# Antibody edits against a ParE-like toxin domain

An arginine one residue from the end of the target sequence sits where the heavy and light chains of the starting antibody meet, touching both. The target is a bacterial ParE-like toxin domain-containing protein, and the site combines the charged helix bearing that arginine with a hydrophobic patch on nearby strands. Every structure and binding outcome here is computed, not measured.

Target sequence: MNYRLRSYTLPSFWDAYRRLPERVKQQARESYEYFLSDPRHPSLDFKRVGQRRPVYSVRVNIDYRALGVLDSGEIVWFWIGPHDEYDRLLRRN

Starting antibody Fv: VH: QVQLQESGPGLVKPSQTLSLTCSFSGFSLSTRGYAVGWIRQPSGKGLEWLAHIDYDDDTDYNPSLKSRLTISKDTSKNQVSLKITSVTAADTAVYFCARDHKYLQIIDSWGQGTLVTVSS VL: DIQMTQSTSSLSASVGDRVTITCRASQSIGNDLNWYQQKPGKAVKLLIYWASSLQSGVPSRFSGSGSGTDYTLTISSLQQEDFATYFCQQNYNLPLTFGQGTKLEIK

Modelled complex:
Amino acid sequence: MNYRLRSYTLPSFWDAYRRLPERVKQQARESYEYFLSDPRHPSLDFKRVGQRRPVYSVRVNIDYRALGVLDSGEIVWFWIGPHDEYDRLLRRN
Amino acid sequence: QVQLQESGPGLVKPSQTLSLTCSFSGFSLSTRGYAVGWIRQPSGKGLEWLAHIDYDDDTDYNPSLKSRLTISKDTSKNQVSLKITSVTAADTAVYFCARDHKYLQIIDSWGQGTLVTVSS
Amino acid sequence: DIQMTQSTSSLSASVGDRVTITCRASQSIGNDLNWYQQKPGKAVKLLIYWASSLQSGVPSRFSGSGSGTDYTLTISSLQQEDFATYFCQQNYNLPLTFGQGTKLEIK
């Protein structure tokens, strides 16, 4: 089966993205390109992190993560940011 | 820019059905992640969450009122409607509609509210 | 249902004061706690979400803290425009429930 996974982004993702340092924005674009070609790429560490809901994370770099919800077979990216905000967000999901 | 506006009858007689409409702009319920809901506030009292409906027609109702509530949407018109049957004076309140971001689990935008009075 | 209690219904304060408003949940809510500002004739405004995260466009004099069942909203230096009613809301379980509000008035 083809492993490519459609994704799309909410306005809340872009609001968070705009607050990132420029170096992190570049790394996020690179991570997204890896995700498009192969979500299993080792650098992404793409995995389920939500206990109540099917929330998934990807690693942008050591300090930054992106979050999406698996919804109807697609990933809906809703947030990107630093690891300490990520920890707070995960307690809700 | 997100905006929500409530409209309602102003005055409703007891035992009738109260109908409210929320018209919104700056987002759509065809977009995943959002819901629109209703909250009310009786004069001088606290806020009471009533219901919400999401992009996927998933609905949730306050259990204390569920038998009298119906929420529905018209995605093409950017509208969400609430009906409350068999109203009494206890249903007199300011009614707010609000946007719920289901993935962030926050209510991030509210309308200005509309007063509904139930009076014989 | 999770009850949210704001033990103080009204506070009087002056411009420049540090103000703290408290909120208690009837059970642990995992930091699923939001703070809102309500002024007559205006849309309700989200201030703080997830107990401590500041909403975009909200002045930095607002902050939130707490965990478990006990949460606080702090205004570090009260401004004229901050006189309003403040309420907490839990988003841990349905139905969503609100504190009854704390009205902040000019002394």

Numbering runs sequentially along each chain, and antibody residues are marked heavy or light. At the start, the arginine, target R92, lies against heavy Q105, light D32 and light W50, while heavy Y103 and L104 cover target F78. Each step is compared with the reference, the best design up to that point.

## Step 1: light L33→Q

Light L33, in CDR-L1, has no lasting contact with the target. The variant is predicted to bind much like the reference, which stays unchanged. Glutamine does not engage the target either, which probably explains why it is tolerated.

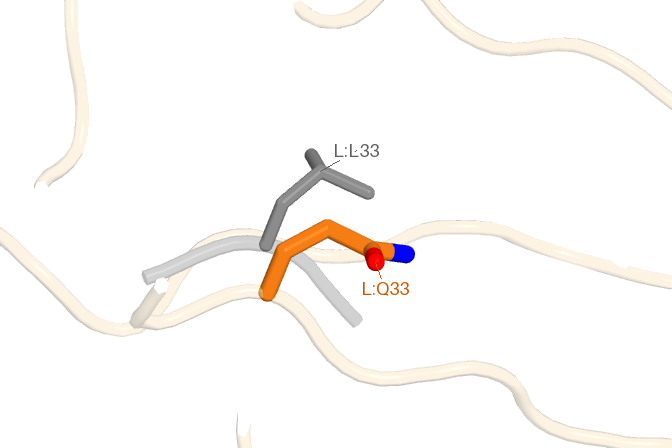
Light L33→Q, with the old side chain gray and the new one orange; target residues, blue in other close-ups, are too distant to appear. Only one of the repeated predictions is pictured each time, with dashes for its possible hydrogen bonds; the text counts only contacts that most of the models share.

## Step 2: heavy I106→E

Heavy I106 lies in CDR-H3 without consistently touching the target. The predicted effect on binding is unfavorable, and the edit is dropped. The variant cannot be placed reliably on the target, so contacts offer no explanation. A negative charge may disturb the loop's packing.

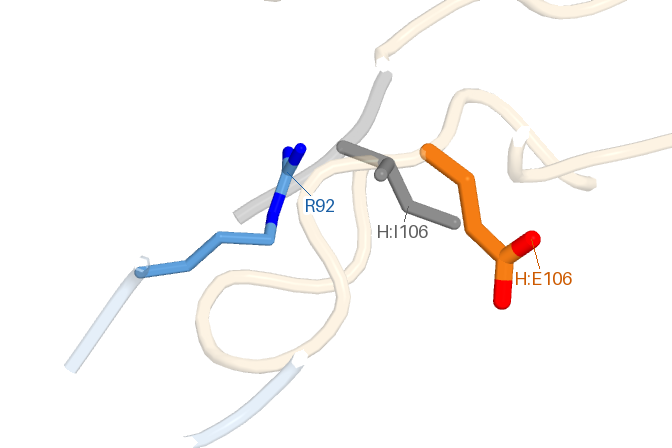
Heavy I106→E, shown with target R92.

## Step 3: light L33→Y and W50→Y

Light L33 is off the interface, whereas light W50, in CDR-L2, rests against target L89 and R92. The pair is predicted to lower affinity and is not kept. No dependable binding geometry emerges. Tyrosine might cover the helix less fully than tryptophan, or crowd the interior at light position 33; the two effects cannot be separated.

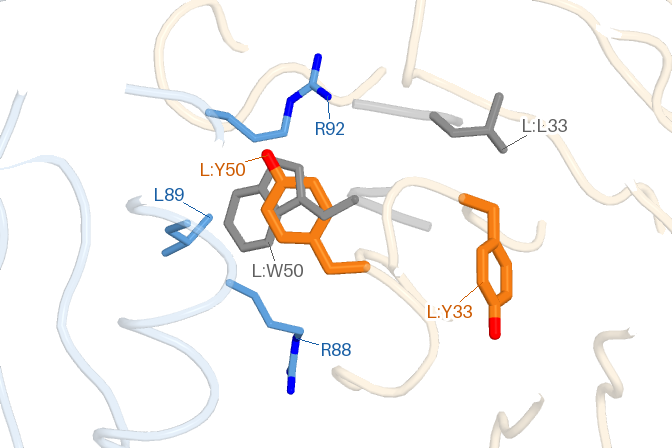
Light W50→Y and L33→Y, with target R88, L89 and R92.

## Step 4: heavy L104→W and light Y92→Q

Heavy L104, in CDR-H3, sits against target F78, and light Y92, in CDR-L3, grazes target R52. The variant is expected to bind far more loosely, so the reference stands. Its position on the target is uncertain. Tryptophan may be too bulky beside target F78, although the loss of the light-chain ring could also matter.

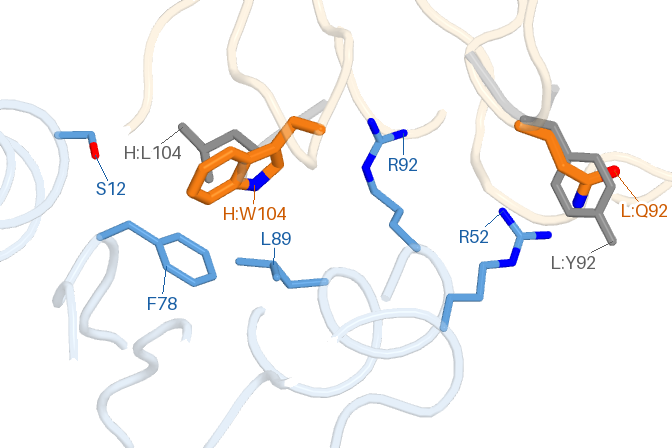
Heavy L104→W and light Y92→Q laid onto the earlier design's pose, with target S12, R52, F78, L89 and R92.

## Step 5: heavy R32→K and I106→Q

Heavy R32, in CDR-H1, lies across target Y8, D71 and V76, makes backbone-mediated hydrogen bonds with Y8 and D71, and forms a salt bridge with target E74. Heavy I106 has no regular partner. Predicted binding is roughly preserved, and the reference is retained.

Lysine pairs with target D71 and E74 and still touches V76, while heavy Y55 and Y103 lose their hydrogen bonds to target D71. These changes may cancel out. Heavy Q106 stays off the target, and its apparent tolerance suggests that charge is the difficulty in step 2.

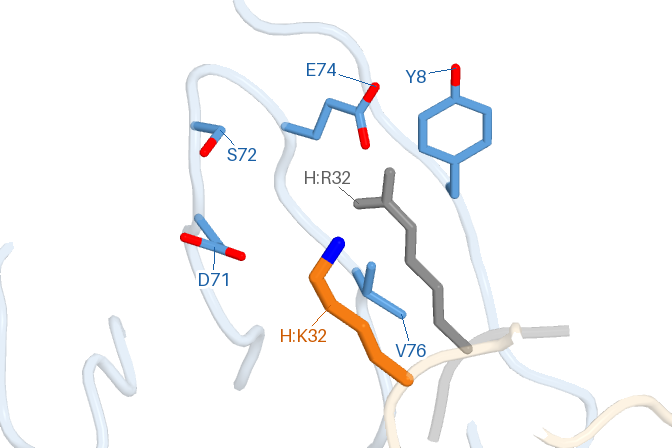
Heavy R32→K, with target Y8, D71, S72, E74 and V76.

## Step 6: heavy Y55→N

Heavy Y55, in CDR-H2, leans on target D71 and hydrogen-bonds to it. The variant is a stronger predicted binder and becomes the reference.

Asparagine has no persistent target contact, and heavy Y103 lets go of target D71 and V76. Across the interface, light framework residue Y49 gains a hydrogen bond to target R19. The local losses do not explain the improvement, but removing the ring may let the antibody settle differently.

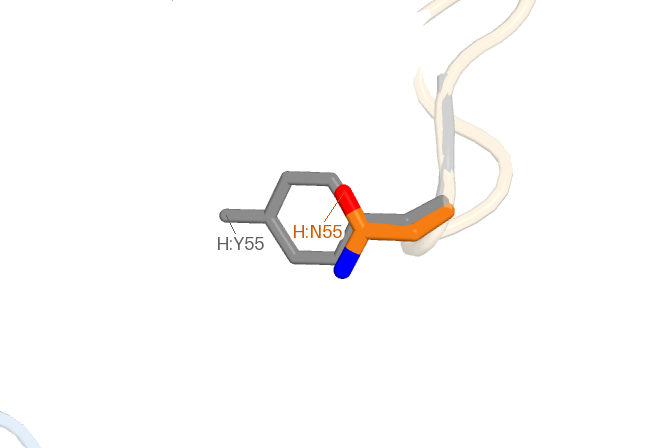
Heavy Y55→N, with the old binder laid onto the new pose and no target residue near enough to draw.

## Step 7: heavy Q105→Y and light S53→K

Heavy Q105, in CDR-H3, lies against target R92 and hydrogen-bonds to its backbone. Light S53, in CDR-L2, hydrogen-bonds to target E85. The computed effect is favorable, and both edits carry forward.

Tyrosine keeps the glutamine's contacts and adds hydrogen bonds to target R52 and R53, while lysine lies along target E85 in a salt bridge. Heavy R32 gains a bond to the backbone of target E74, and light W50 loses touch with target W79. The tyrosine's reach, the new charge pair or both could be responsible.

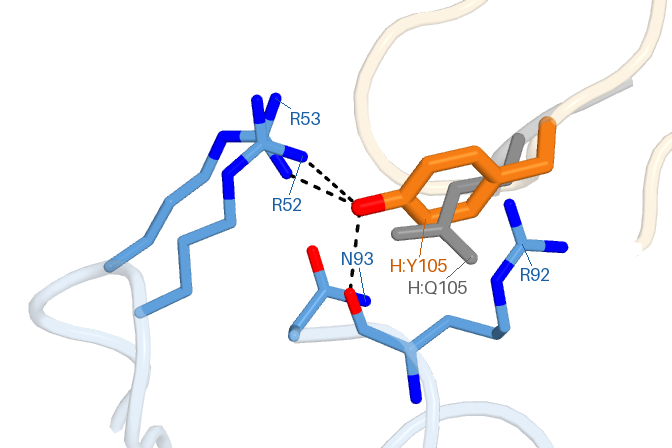
Heavy Q105→Y, with target R52, R53, R92 and N93.

## Step 8: light N31→G

Light N31, in CDR-L1, only brushes target R88. The edit is predicted to enhance affinity and joins the reference. Glycine's contact with that arginine is just as marginal, so the contacts leave the gain unexplained. Its greater backbone freedom may help the loop fit beside the helix.

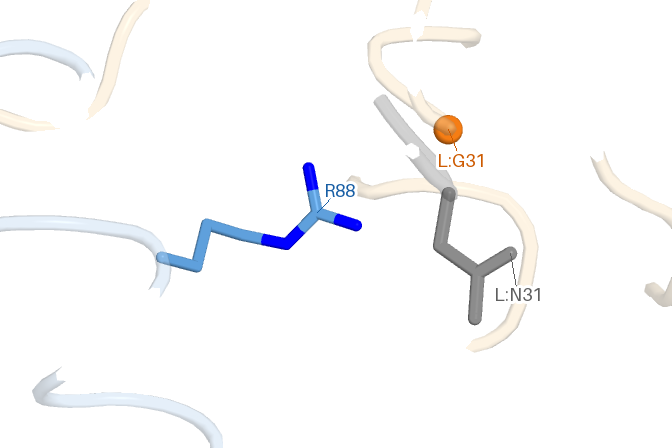
Light N31→G, with target R88.

## Step 9: heavy Y34→M and H101→F

Heavy Y34, in CDR-H1, skims target L10 and P11. Heavy H101, in CDR-H3, hydrogen-bonds to target S12 and nestles against it and F78. The variant is modelled as binding far more loosely, and neither edit is kept. The complex has no trustworthy arrangement. Phenylalanine cannot supply histidine's hydrogen bond, a plausible cost, but the methionine may contribute as well.

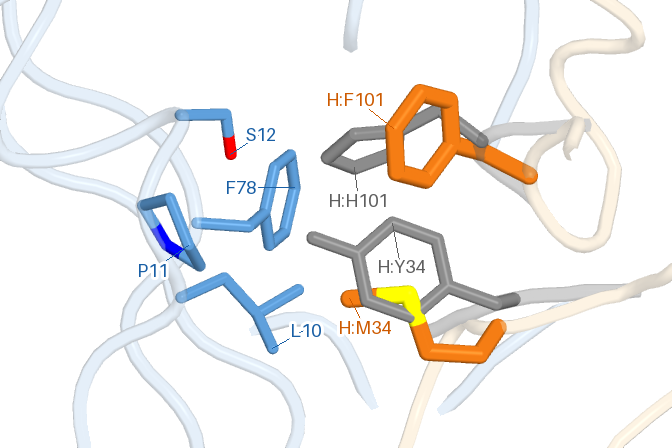
Heavy H101→F and Y34→M laid onto the earlier design's pose, with target L10, P11, S12 and F78.

## Step 10: heavy Y103→L and Y105→N

In CDR-H3, heavy Y103 contacts target L10, R53, V69 and F78, and its backbone bonds to target N93. Heavy Y105 rests on target R92, hydrogen-bonding to that residue's backbone and to target R53. Predicted binding is impaired, so both tyrosines stay.

Leucine retains target V69, F78 and N93 but misses L10 and R53. Asparagine touches target R92 without the tyrosine's hydrogen bonds. Heavy H101 also loses its close fit against target S12. The smaller side chains probably span the site less well, despite new contacts from heavy R32 and light Y92.

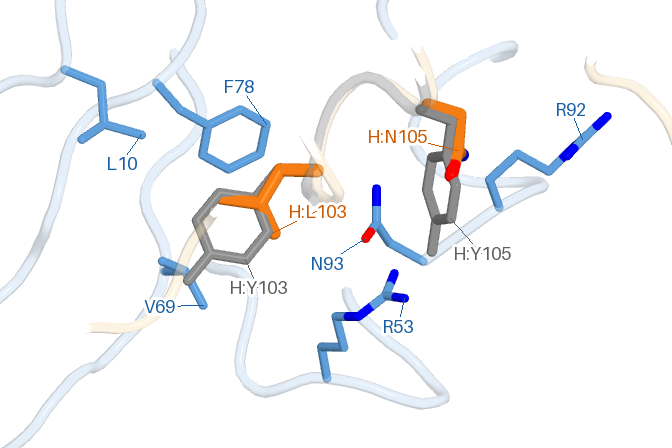
Heavy Y103→L and Y105→N, with target L10, R53, V69, F78, R92 and N93.

## Step 11: light G30→K and N91→D

Light G30, in CDR-L1, and light N91, in CDR-L3, hydrogen-bond through their backbones to target R88 and R92, respectively. This variant is a stronger binder in the prediction and becomes the reference.

Those backbone bonds persist. Lysine now lies against target R91, and aspartate adds a salt bridge to target R92. Aspartate supplies a complementary charge with almost no change in shape, which makes it a likely contributor, though this step does not isolate it.

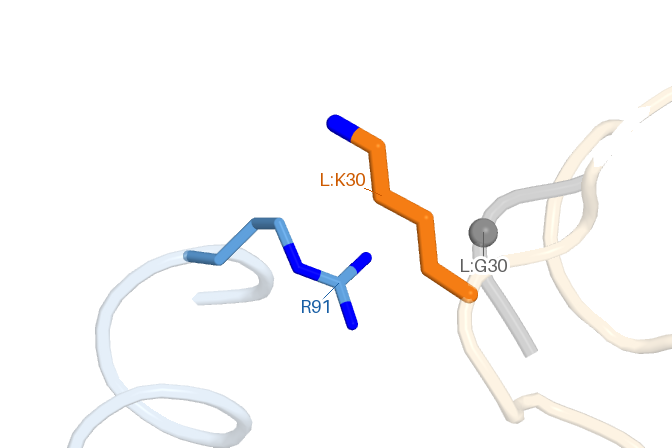
Light G30→K, with target R91.

## Step 12: heavy G33→L and light K53→W

Heavy G33, in CDR-H1, makes glancing contact with target L10, and light K53 pairs with target E85. The computed effect is strongly unfavorable, and the edits are discarded. No clear placement on the target results. Tryptophan cannot form the salt bridge, and leucine may crowd or strain the heavy-chain loop; either could account for the loss.

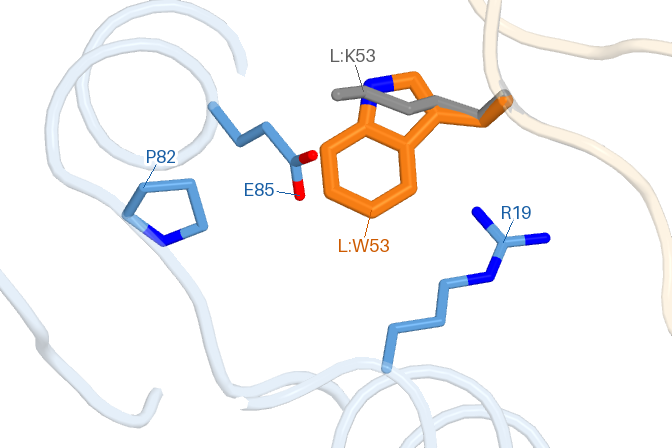
Light K53→W laid onto the earlier design's pose, with target R19, P82 and E85.

## Step 13: heavy R32→G and light K53→E

Heavy R32 now hydrogen-bonds to the backbone of target E74, while light K53 holds its salt bridge to target E85. The pair is predicted to lower affinity sharply, leaving the reference in place.

Glycine merely grazes target L10. Glutamate finds a salt bridge with target R19 but sits near the negative E85, and light G31 loses a backbone bond to target R88. Charge repulsion and the missing arginine side chain are both plausible causes.

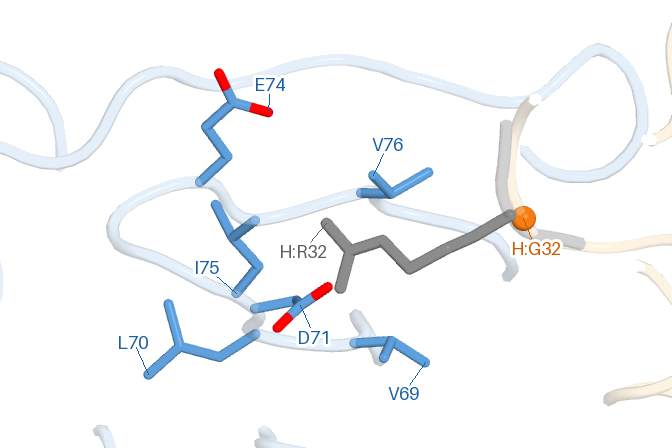
Heavy R32→G, with target V69, L70, D71, E74, I75 and V76.

## Step 14: light W50→N and Q55→E

In CDR-L2, light W50 spreads over target E85, R88 and L89, and light Q55 just reaches target R19. The variant is expected to bind much more loosely and is set aside.

Asparagine touches only target R88, and glutamate has no stable partner. Hydrogen bonds from heavy Y105 to target R92 and light K30 to target R88 disappear, although heavy L104 and light Y92 gain helix contacts. Losing the broad indole surface is a likely cause, but the second edit may share the blame.

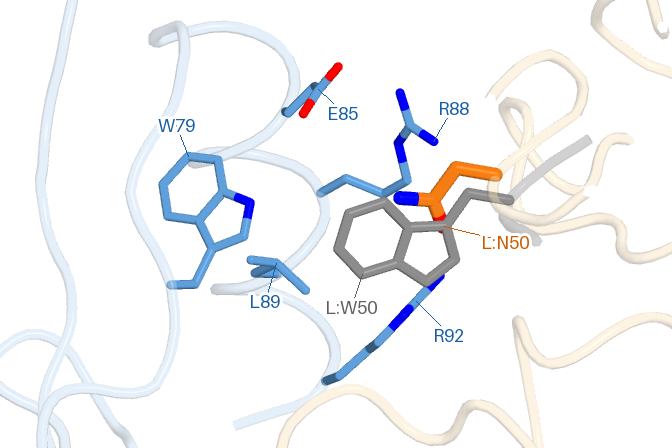
Light W50→N, with target W79, E85, R88, L89 and R92.

## Step 15: heavy H101→V and Y103→K

Heavy H101 touches and hydrogen-bonds to target S12. Heavy Y103 covers target L10, R53, V69 and F78, with a backbone bond to N93. Modelled binding is severely impaired, and the reference holds. The variant's orientation is unresolved. Valine lacks a hydrogen-bonding side chain, and lysine would bring positive charge to a hydrophobic patch bordered by arginine, so both edits may hurt.

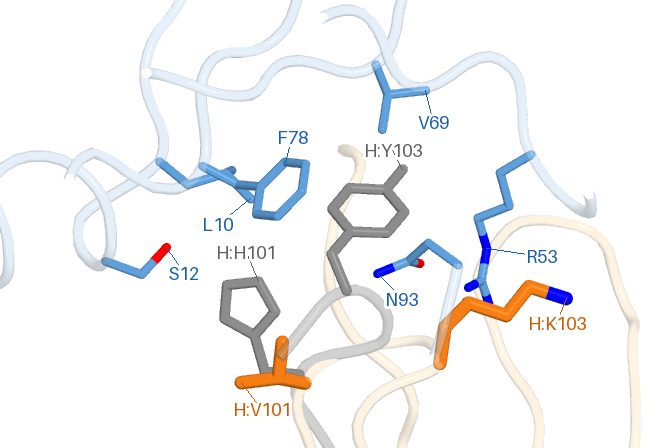
Heavy Y103→K and H101→V laid onto the earlier design's pose, with target L10, S12, R53, V69, F78 and N93.

## Step 16: heavy N55→H and light D91→N

Heavy N55 is clear of the target, while light D91 holds target R92 by a backbone hydrogen bond and a salt bridge. The variant is a weaker predicted binder and is not adopted.

Histidine also stays clear, and asparagine keeps only the backbone bond. Heavy R32 gains contact with target V69 and a salt bridge to D71. Together with step 11, this suggests that the charge at light position 91 helps, though it is never changed alone.

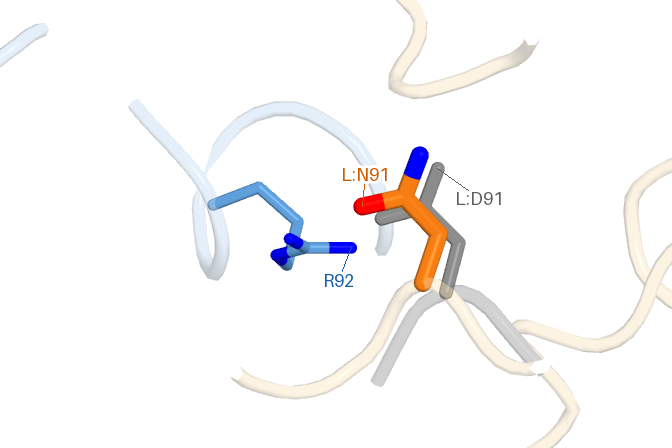
Light D91→N, with target R92.

## Step 17: heavy K102→H

Heavy K102, in CDR-H3, places its positive charge close to target R53. The edit's predicted effect is strongly unfavorable, so lysine stays. Histidine fits against that arginine and hydrogen-bonds to it through both backbone and side chain, and heavy R32 gains a salt bridge to target D71. These attractive-looking contacts do not explain the result: relieving an apparent charge conflict need not improve a design.

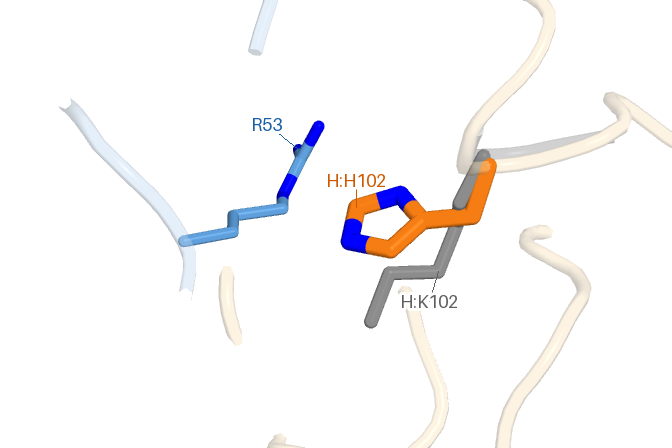
Heavy K102→H, with target R53.

## Step 18: heavy Y34→I

Heavy Y34 makes only faint contact with target P11. The edit is predicted to lower affinity greatly and is dropped.

Isoleucine has no sustained target contact. Heavy L104 loses target W79, and light G31 and D91 lose backbone bonds to target R88 and R92, although other contacts form. Such distant changes suggest that the tyrosine supports the loops' arrangement. Its removal could also contribute to the outcome of step 9.

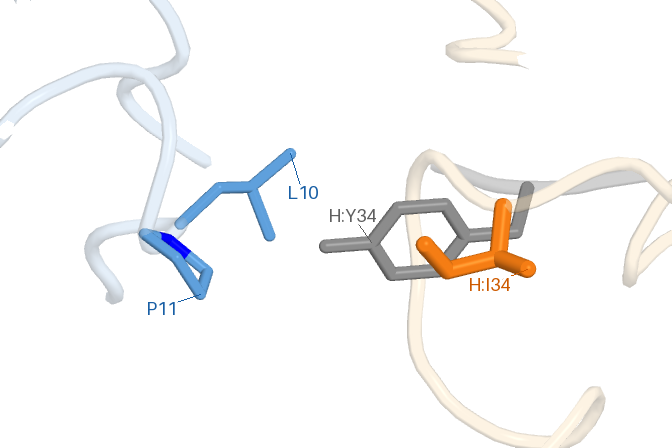
Heavy Y34→I, with target L10 and P11.

## Combined edits: heavy Y55→N and Q105→Y, light G30→K, N31→G, S53→K and N91→D

The best design overall is the reference from step 11. It is predicted to bind far better than the start, with a confidently modelled interface.

Final sequence: VH: QVQLQESGPGLVKPSQTLSLTCSFSGFSLSTRGYAVGWIRQPSGKGLEWLAHIDNDDDTDYNPSLKSRLTISKDTSKNQVSLKITSVTAADTAVYFCARDHKYLYIIDSWGQGTLVTVSS VL: DIQMTQSTSSLSASVGDRVTITCRASQSIKGDLNWYQQKPGKAVKLLIYWASKLQSGVPSRFSGSGSGTDYTLTISSLQQEDFATYFCQQDYNLPLTFGQGTKLEIK

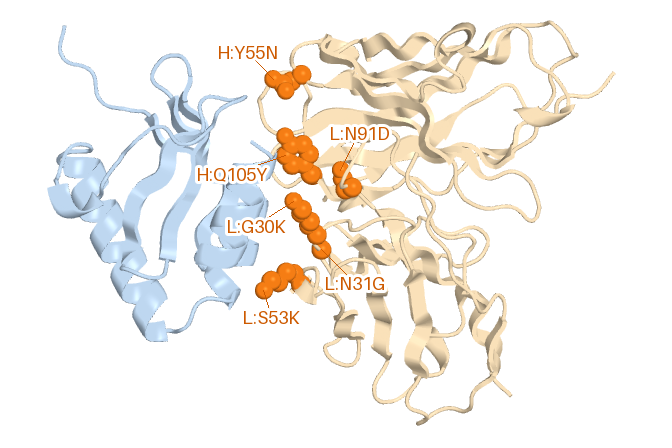
The whole final complex, with the target pale blue, the binder pale orange and side chains that differ from the start as orange spheres.

## What this target wants from a binder

Along the target's charged helix, the predictions favor complementary charges from the light chain: light D32 facing target R88, R91 and R92, light D91 facing target R92, and light K53 facing target E85. Light W50 provides a broad aromatic cover. Glycine is preferred to asparagine at light position 31, whose backbone joins that of light K30 in bonding to target R88. Light Y49 and the backbone of light L54 engage target R19.

In the heavy chain, the favored designs put aromatic Y103 and aliphatic L104 on the hydrophobic patch around target F78. Rings that can hydrogen-bond flank them, with heavy H101 at target S12 and heavy Y105 at target R53 and R92. Heavy position 32 carries a long basic side chain near target E74, and asparagine outperforms tyrosine at heavy position 55.

The predictions argue against an acid at heavy position 106, isoleucine for heavy Y34 and histidine for heavy K102, however dispensable the original residues look from their contacts. Less certainly, because the edits come in pairs, they also disfavor shrinking light W50 or heavy Y103 and Y105, enlarging heavy L104, making heavy H101 nonpolar, and removing the positive charge of light K53.